Tuning a minibinder against a Gordonia MarR family regulator

The target is a DNA-binding MarR family transcriptional regulator from Gordonia: MPSTDIDESVRATSDVLFRFLDTLACQQSARTADSLAATDLTLSQLRMLFVLHRENESVPVNTLADAVGLSLAAAGRGVDRLVGLEFVDRREDPDDRRVKRLSLTDEGRALLDQQFTQHSDDLTGVVAELPEDLRDTFRCTLSDVLSHLSPEKVTS

The starting design is a minibinder of 67 residues: SPDLEAQVAFAVAGLLYFGPQMSPQEYYDTAKTAYELAKKFREEQPELADTQDKMIKLLKKELDVLQ

Predicted starting complex, target first:
Amino acid sequence: MPSTDIDESVRATSDVLFRFLDTLACQQSARTADSLAATDLTLSQLRMLFVLHRENESVPVNTLADAVGLSLAAAGRGVDRLVGLEFVDRREDPDDRRVKRLSLTDEGRALLDQQFTQHSDDLTGVVAELPEDLRDTFRCTLSDVLSHLSPEKVTS
Amino acid sequence: SPDLEAQVAFAVAGLLYFGPQMSPQEYYDTAKTAYELAKKFREEQPELADTQDKMIKLLKKELDVLQ
Repeated sequence: MPSTDIDESVRATSDVLFRFLDTLACQQSARTADSLAATDLTLSQLRMLFVLHRENESVPVNTLADAVGLSLAAAGRGVDRLVGLEFVDRREDPDDRRVKRLSLTDEGRALLDQQFTQHSDDLTGVVAELPEDLRDTFRCTLSDVLSHLSPEKVTS
Repeated sequence: SPDLEAQVAFAVAGLLYFGPQMSPQEYYDTAKTAYELAKKFREEQPELADTQDKMIKLLKKELDVLQ
């Protein structure tokens, strides 16, 4: 009986979490599809922008190719496209002129900021519908979970 | 079905946010699985075909780039 109860609590918690994540993922996937359709970007090209945004510094072309799982040639064509769209800036490495380094432009950053703002607005809508006491409990519980899983991400 | 929509959404989110931690083969397999699931969802939910056609097109373009 007790071990069955422990297994049931884990299963029940996992089921609720899965359903919550399903709800959020469906919202985000539709917005991603709309954004990519509007700009005609591939997933790999959007991932290149996310990688450049995450790194905060310029990234060599070969490192970006590896990060998105493309051959150097395919990554180069994707980068050419993003440079032509003015989302990515390409400069020589100051220590090795044969190396090209990539960074986001203001336009590329604005595209990603629009995506982040839209996701944040969606989440704000979900959270705003909660009663205040539930919202506060949810925030505290999520913060505790994130601290347990990934301490570097739970500062708010 | 809602399960197919969620599975496609999960796979796409995985490609976007966790792709750098995947091997190239894991990434390809995930994209291919998402593509097949998106086509199945379109067949099961024809009233949502426009939404899934965008997703199917996106995933097909991604698979072509990965080849």

The site is mostly helical. The binder's first helix lies along target L21 to S29 and reaches target L43, L46 and F50. Its second helix meets target R47, and its third runs past target A33 to the stretch from D40 to S44.

Nothing here is measured in a lab: the structures are predicted, and each outcome is judged by computation. Every round makes substitutions in the current lead, the best binder so far. Modelled contacts can shift between leads even where a residue stays the same.

Problem: Binder L59, in the third helix, only grazes target L43. What does L59->F do?

Solution: It is predicted to be harmless, and the starting design remains the current lead. Phenylalanine also just brushes target L43, so the larger ring seems to add little.

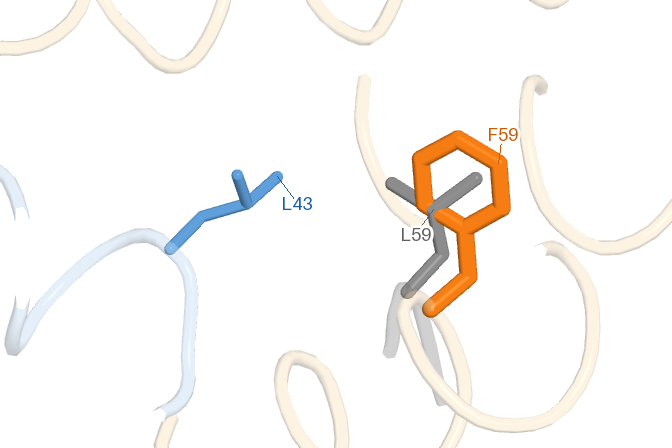
Binder L59->F beside target L43, with the old side chain gray, the new one orange and target residues blue. Throughout, dashed lines are the polar contacts of just the one model drawn; the description keeps to bonds found in a majority of the models.

Problem: Binder E62, in the third helix, rests against target L43 and S44, hydrogen bonding to both backbones and to the serine side chain. How does E62->H fare?

Solution: It ranks lower and is dropped. The variant cannot be placed on the target with confidence. Histidine probably cannot match a carboxylate's ability to accept several hydrogen bonds at once.

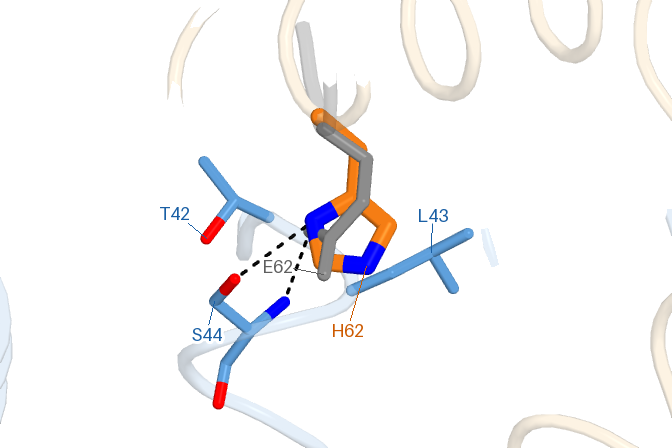
Binder E62->H with target T42, L43 and S44.

Problem: Binder L58, one turn earlier, nestles against target L36 and L43. What follows from L58->E?

Solution: The substitution is predicted to be harmful, so leucine stays. No reliable binding arrangement emerges, plausibly because burying a charge between two target leucines is costly.

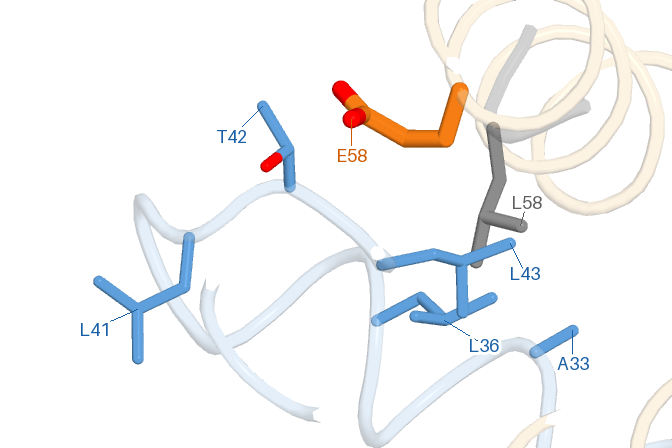
Binder L58->E among target A33, L36, L41 and L43.

Problem: Binder F10, in the first helix, lies against target L21 and D22, while binder L66, in the third, skims target S44, G69 and L70. What happens with F10->Y and L66->M together?

Solution: The rank is about the same, and neither is kept. Tyrosine lightly touches target L21 and A25, and methionine brushes target G69 and L70. Neither appears to gain a firm hold.

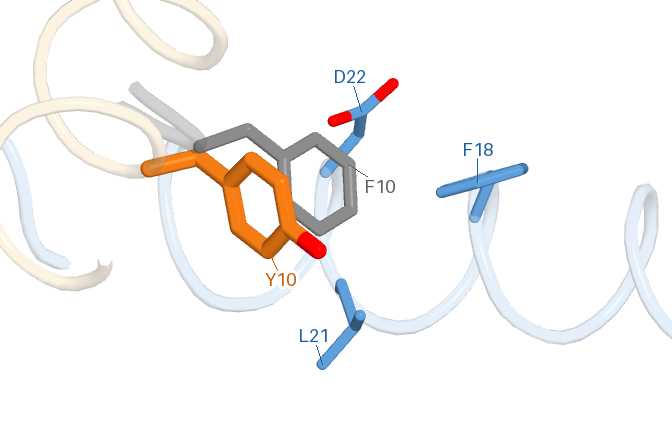
Binder F10->Y near target F18, L21 and D22.

Problem: Binder E62 holds its hydrogen bonds to target L43 and S44. What is the effect of E62->I?

Solution: This variant ranks lower and is set aside. Its placement is uncertain, but isoleucine's side chain cannot hydrogen bond at all, a likely cause.

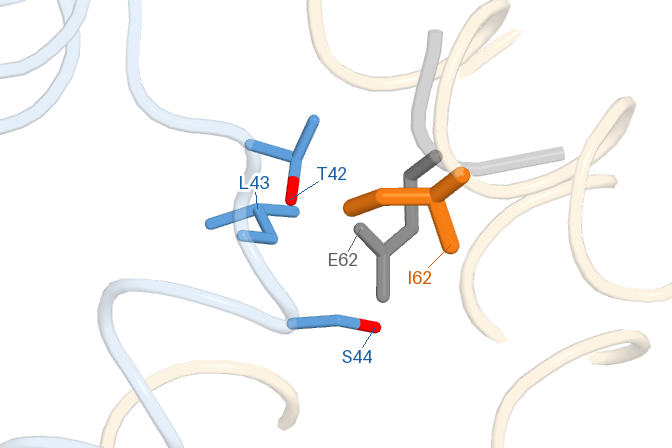
Binder E62->I, overlaid on the current lead's pose, with target T42, L43 and S44.

Problem: Binder D3, in the opening loop, has no consistent contact with the target. Where does D3->S rank?

Solution: It ranks higher and becomes the current lead. Binder S3 makes a backbone hydrogen bond to target D22. Removing a negative charge near that aspartate may let the loop settle closer.

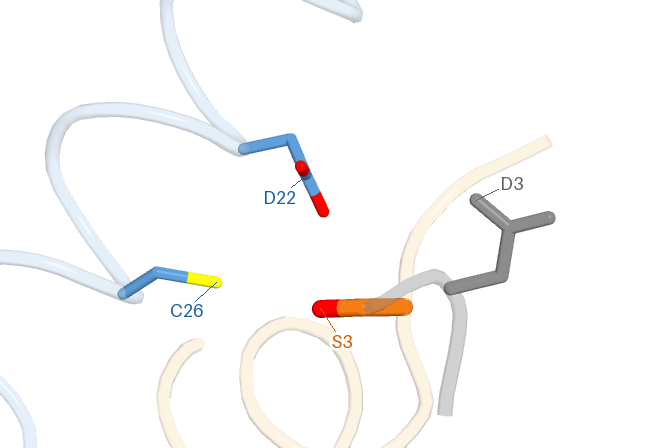
Binder D3->S with target D22 and C26.

Problem: Binder A6, in the first helix, touches target D22, and binder K61, in the third, forms a salt bridge with target D40. What comes of A6->T with K61->Y?

Solution: The pair is predicted to be harmful and is discarded. Threonine hydrogen bonds to target D22 and reaches A25, while tyrosine trades the salt bridge for contact with target T42. Binder L15 and L58 also lose their packing against target L43. These losses may outweigh the gains, though neither substitution can be blamed alone.

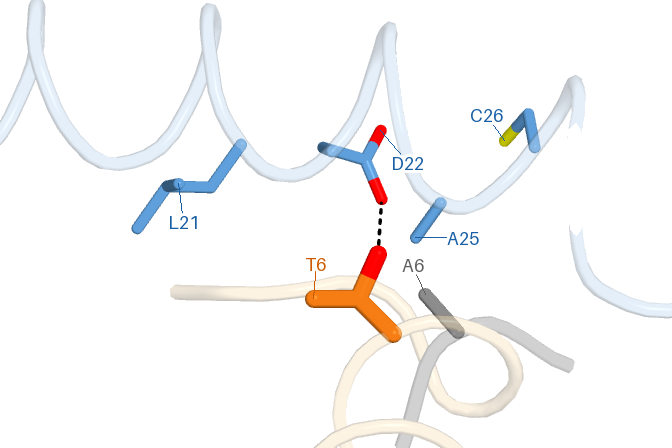
Binder A6->T beside target L21, D22, A25 and C26.

Problem: With binder K61 paired to target D40, what does K61->H do by itself?

Solution: The design ranks lower, and lysine is retained. Like tyrosine, histidine leans on target T42 without the salt bridge, and binder E62 loses its bond to the backbone of target L43. A long, positive side chain seems to suit this spot.

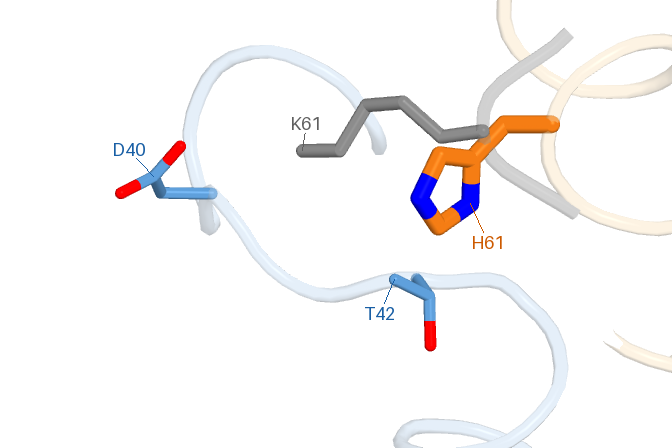
Binder K61->H with target D40 and T42.

Problem: Binder Y27, in the second helix, lies against target R47 and hydrogen bonds to it. How does Y27->T compare?

Solution: It is predicted to be helpful and is carried forward. Threonine hydrogen bonds to the backbone of target G69. Target R47 now forms a salt bridge with binder E62 and a hydrogen bond to the backbone of binder L15, although some packing on target L43 and L70 is lost. The smaller side chain may free the arginine for other partners.

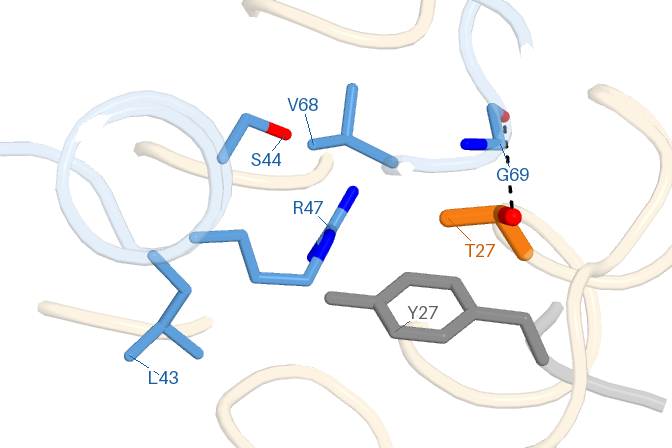
Binder Y27->T near target R47, V68 and G69.

Problem: Binder E62 now pairs with target R47 as well as bonding to target L43 and S44. What happens with E62->R?

Solution: It ranks far lower and is rejected. The prediction offers no trustworthy pose. Arginine would presumably remove the hydrogen bond acceptors and also put a positive charge beside target R47.

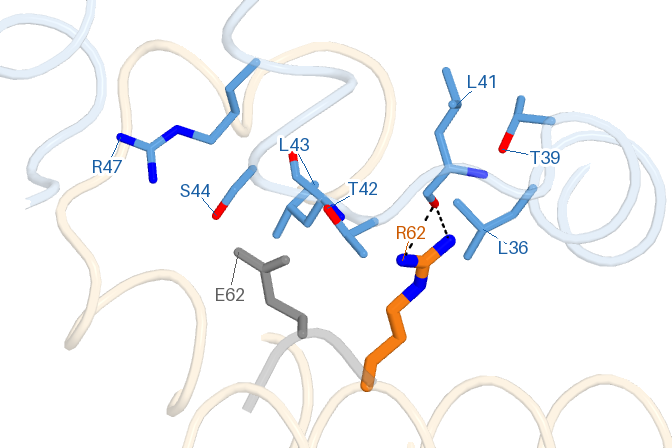
Binder E62->R with target T42, L43, S44 and R47.

Problem: Binder S23, in a loop, grazes target G69, whose backbone bonds to binder T27. What do S23->E and T27->L do together?

Solution: They are predicted to be harmless, and the current lead is unchanged. Glutamate finds no steady partner, while leucine rests on target R47. New packing elsewhere, on target V51 and L70, may offset losses that include binder K61's salt bridge.

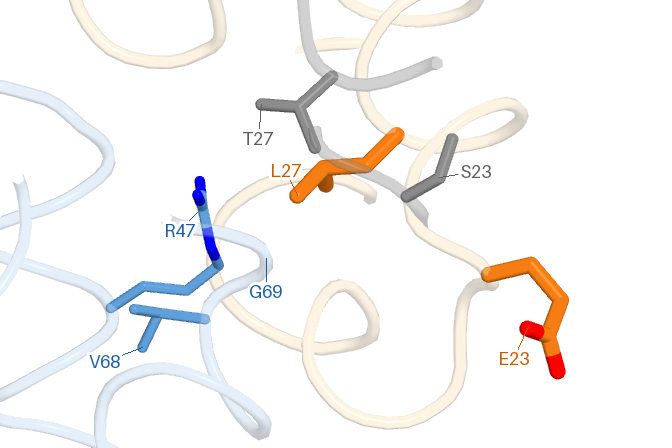
Binder T27->L and S23->E with target R47, V68 and G69.

Problem: Binder Q21, in the first helix, skims target D66 and A67, and binder L59 skims target L43. How do Q21->R and L59->K fare?

Solution: Together they are predicted to be very harmful, and both are dropped. There is no dependable pose to explain why. Lysine may disturb a hydrophobic spot that tolerates phenylalanine, but the arginine could also be responsible.

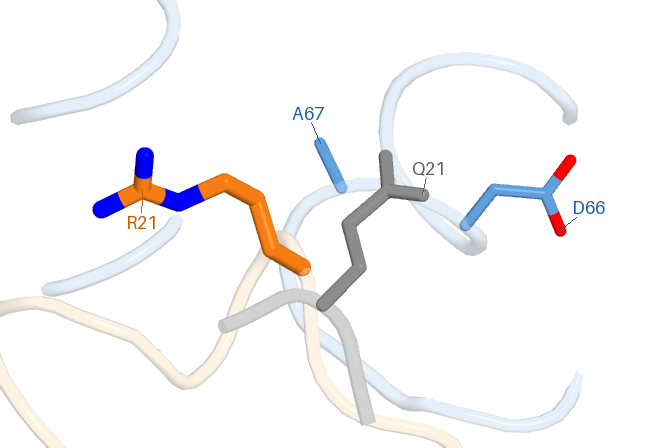
Binder Q21->R, overlaid on the current lead's pose, with target D66 and A67.

Problem: Binder V65, late in the third helix, sits against target T42. What does V65->H bring?

Solution: It ranks lower, so valine stays. Histidine keeps that contact and adds hydrogen bonds with target A74, R77 and G78. However, binder E62 loses its salt bridge to target R47, and binder K61 comes near the like-charged target R81. The new bonds may come at the expense of neighboring interactions.

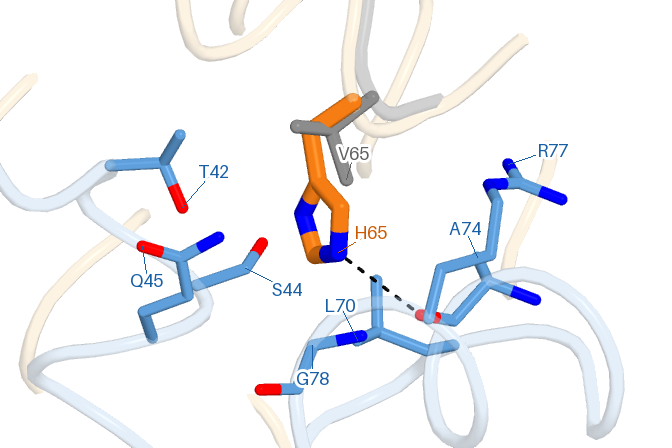
Binder V65->H among target T42, A74, R77 and G78.

Problem: Binder K54, in the third helix, both packs against target D34 and forms a salt bridge with it. How does K54->R compare?

Solution: The swap is predicted to be harmful and is not kept. Arginine preserves the salt bridge but loses the packing, which suggests that shape matters here along with charge.

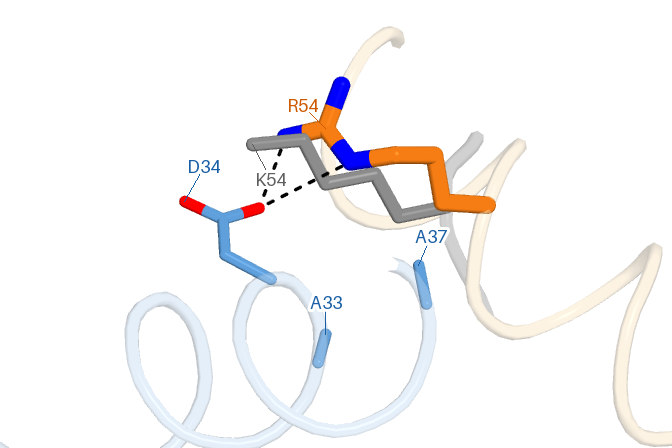
Binder K54->R with target A33, D34 and A37.

Problem: In the first helix, binder A9 now only brushes target A25, and binder F10 rests on target L21. What results from A9->F with F10->W?

Solution: This design ranks higher and takes over as the current lead. Phenylalanine spreads across target A25, Q28, S29 and T32. Tryptophan covers target L21 and A25 and hydrogen bonds to the backbone of that leucine. Broader coverage of the target helix probably helps, though the two contributions cannot be separated.

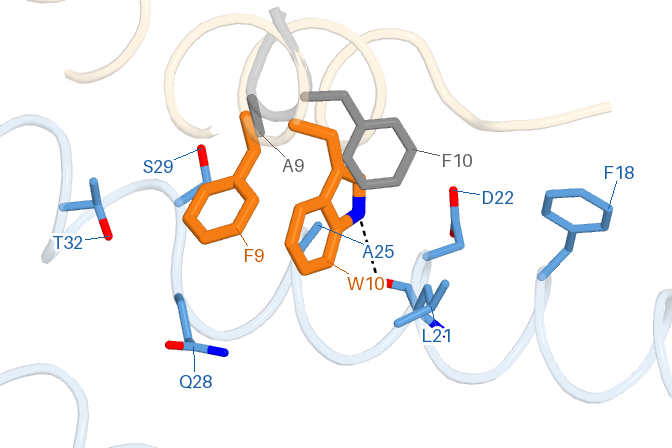
Binder F10->W and A9->F along target L21, A25, Q28, S29 and T32.

Problem: Binder A13, in the first helix, has no steady target contact, and binder T27 now just grazes target R47. What about A13->E with T27->Y?

Solution: The combination is predicted to be helpful, and both are kept. Glutamate hydrogen bonds to target H119. Tyrosine regains its packing and hydrogen bond with target R47, which loses its salt bridge to binder E62. Since threonine outranks tyrosine in an earlier round, the gain may reflect the glutamate or the changed surroundings, but no variant settles this.

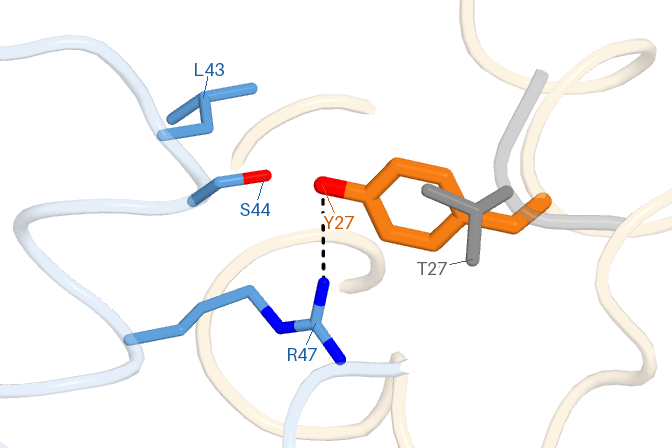
Binder T27->Y with target L43, S44 and R47.

Problem: Binder P2, in the opening loop, lightly touches target D22, and binder P20, in the first helix, skims target R47 and A67. What do P2->L and P20->D do?

Solution: The variant ranks higher, and both join the current lead. Leucine lies against target F18, L21 and D22, and aspartate forms a salt bridge with target R54, while binder Y27 loses its hydrogen bond. The hydrophobic contact, the charge pair or both could account for the gain.

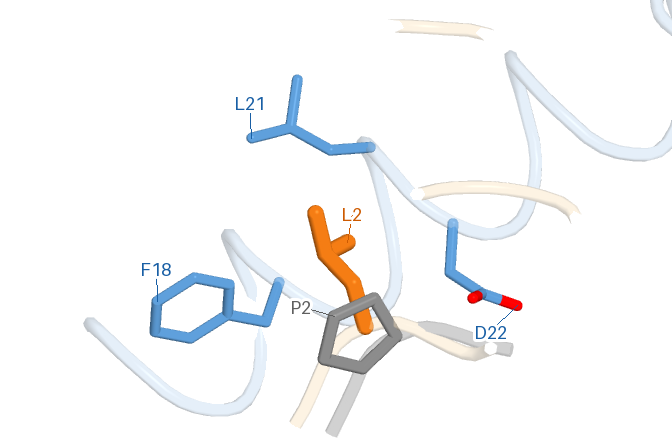
Binder P2->L beside target F18, L21 and D22.

Problem: In the first helix, binder E5 touches target C26 and S29 and hydrogen bonds to the serine, while binder Y17 rests on target F50 and H119. How do E5->A and Y17->F fare?

Solution: The ranking barely moves, and neither is adopted. Alanine has no steady contact, whereas phenylalanine keeps tyrosine's partners and adds target F116. Loss and gain may cancel, or both may be small.

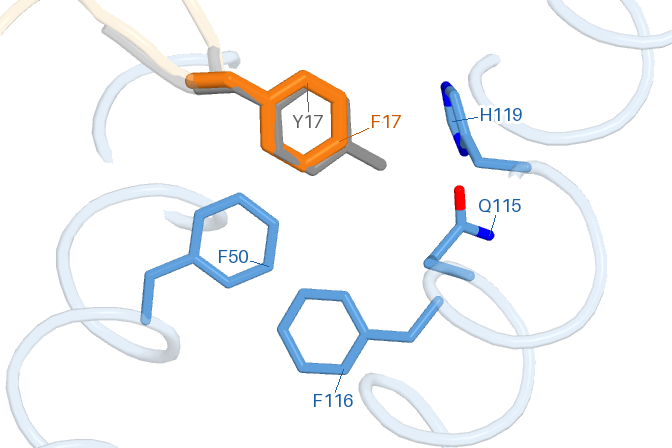
Binder Y17->F with target F50, Q115, F116 and H119.

The best design overall carries P2->L, D3->S, A9->F, F10->W, A13->E and P20->D, with position 27 back at tyrosine. It ranks far higher than the start, and its interface is predicted with confidence.

Its sequence is: SLSLEAQVFWAVEGLLYFGDQMSPQEYYDTAKTAYELAKKFREEQPELADTQDKMIKLLKKELDVLQ

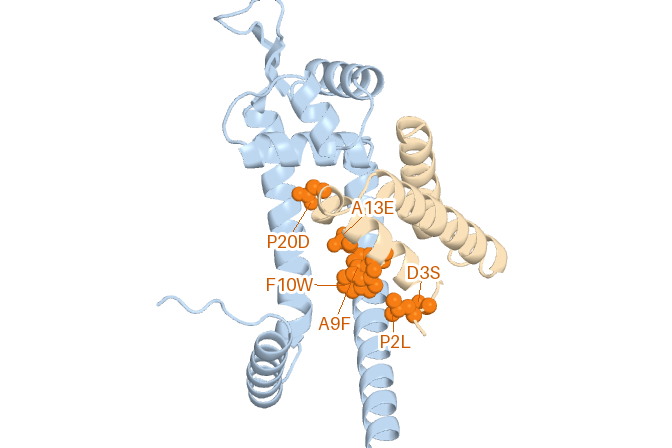
The whole final complex, with the target pale blue, the binder pale orange and side chains that differ from the start as orange spheres.

What, then, does this target want from a binder? On the binder's third helix, the predictions favor glutamate at 62 to accept hydrogen bonds from target L43 and S44, and leucine at 58 against target L36 and L43. They also favor lysines at binder 54 and 61, facing target D34 and D40, and a compact valine at binder 65.

Along the opening loop and first helix, they favor serine over aspartate at binder 3, beside target D22, and large hydrophobic side chains at binder 2, 9 and 10 to cover the target helix from F18 to T32. Acidic residues at binder 13 and 20 meet target H119 and R54. Apart from the serine, these preferences rest on paired substitutions. Binder L15, L16 and Y17 supply further modelled packing around target L43, L46 and F50, while binder 27, by target R47, accepts several kinds of side chain.

The predictions argue against histidine, isoleucine and especially arginine at binder 62, a negative charge at 58, histidine at 61 or 65, and arginine at 54. They also disfavor A6->T with K61->Y and, strongly, Q21->R with L59->K.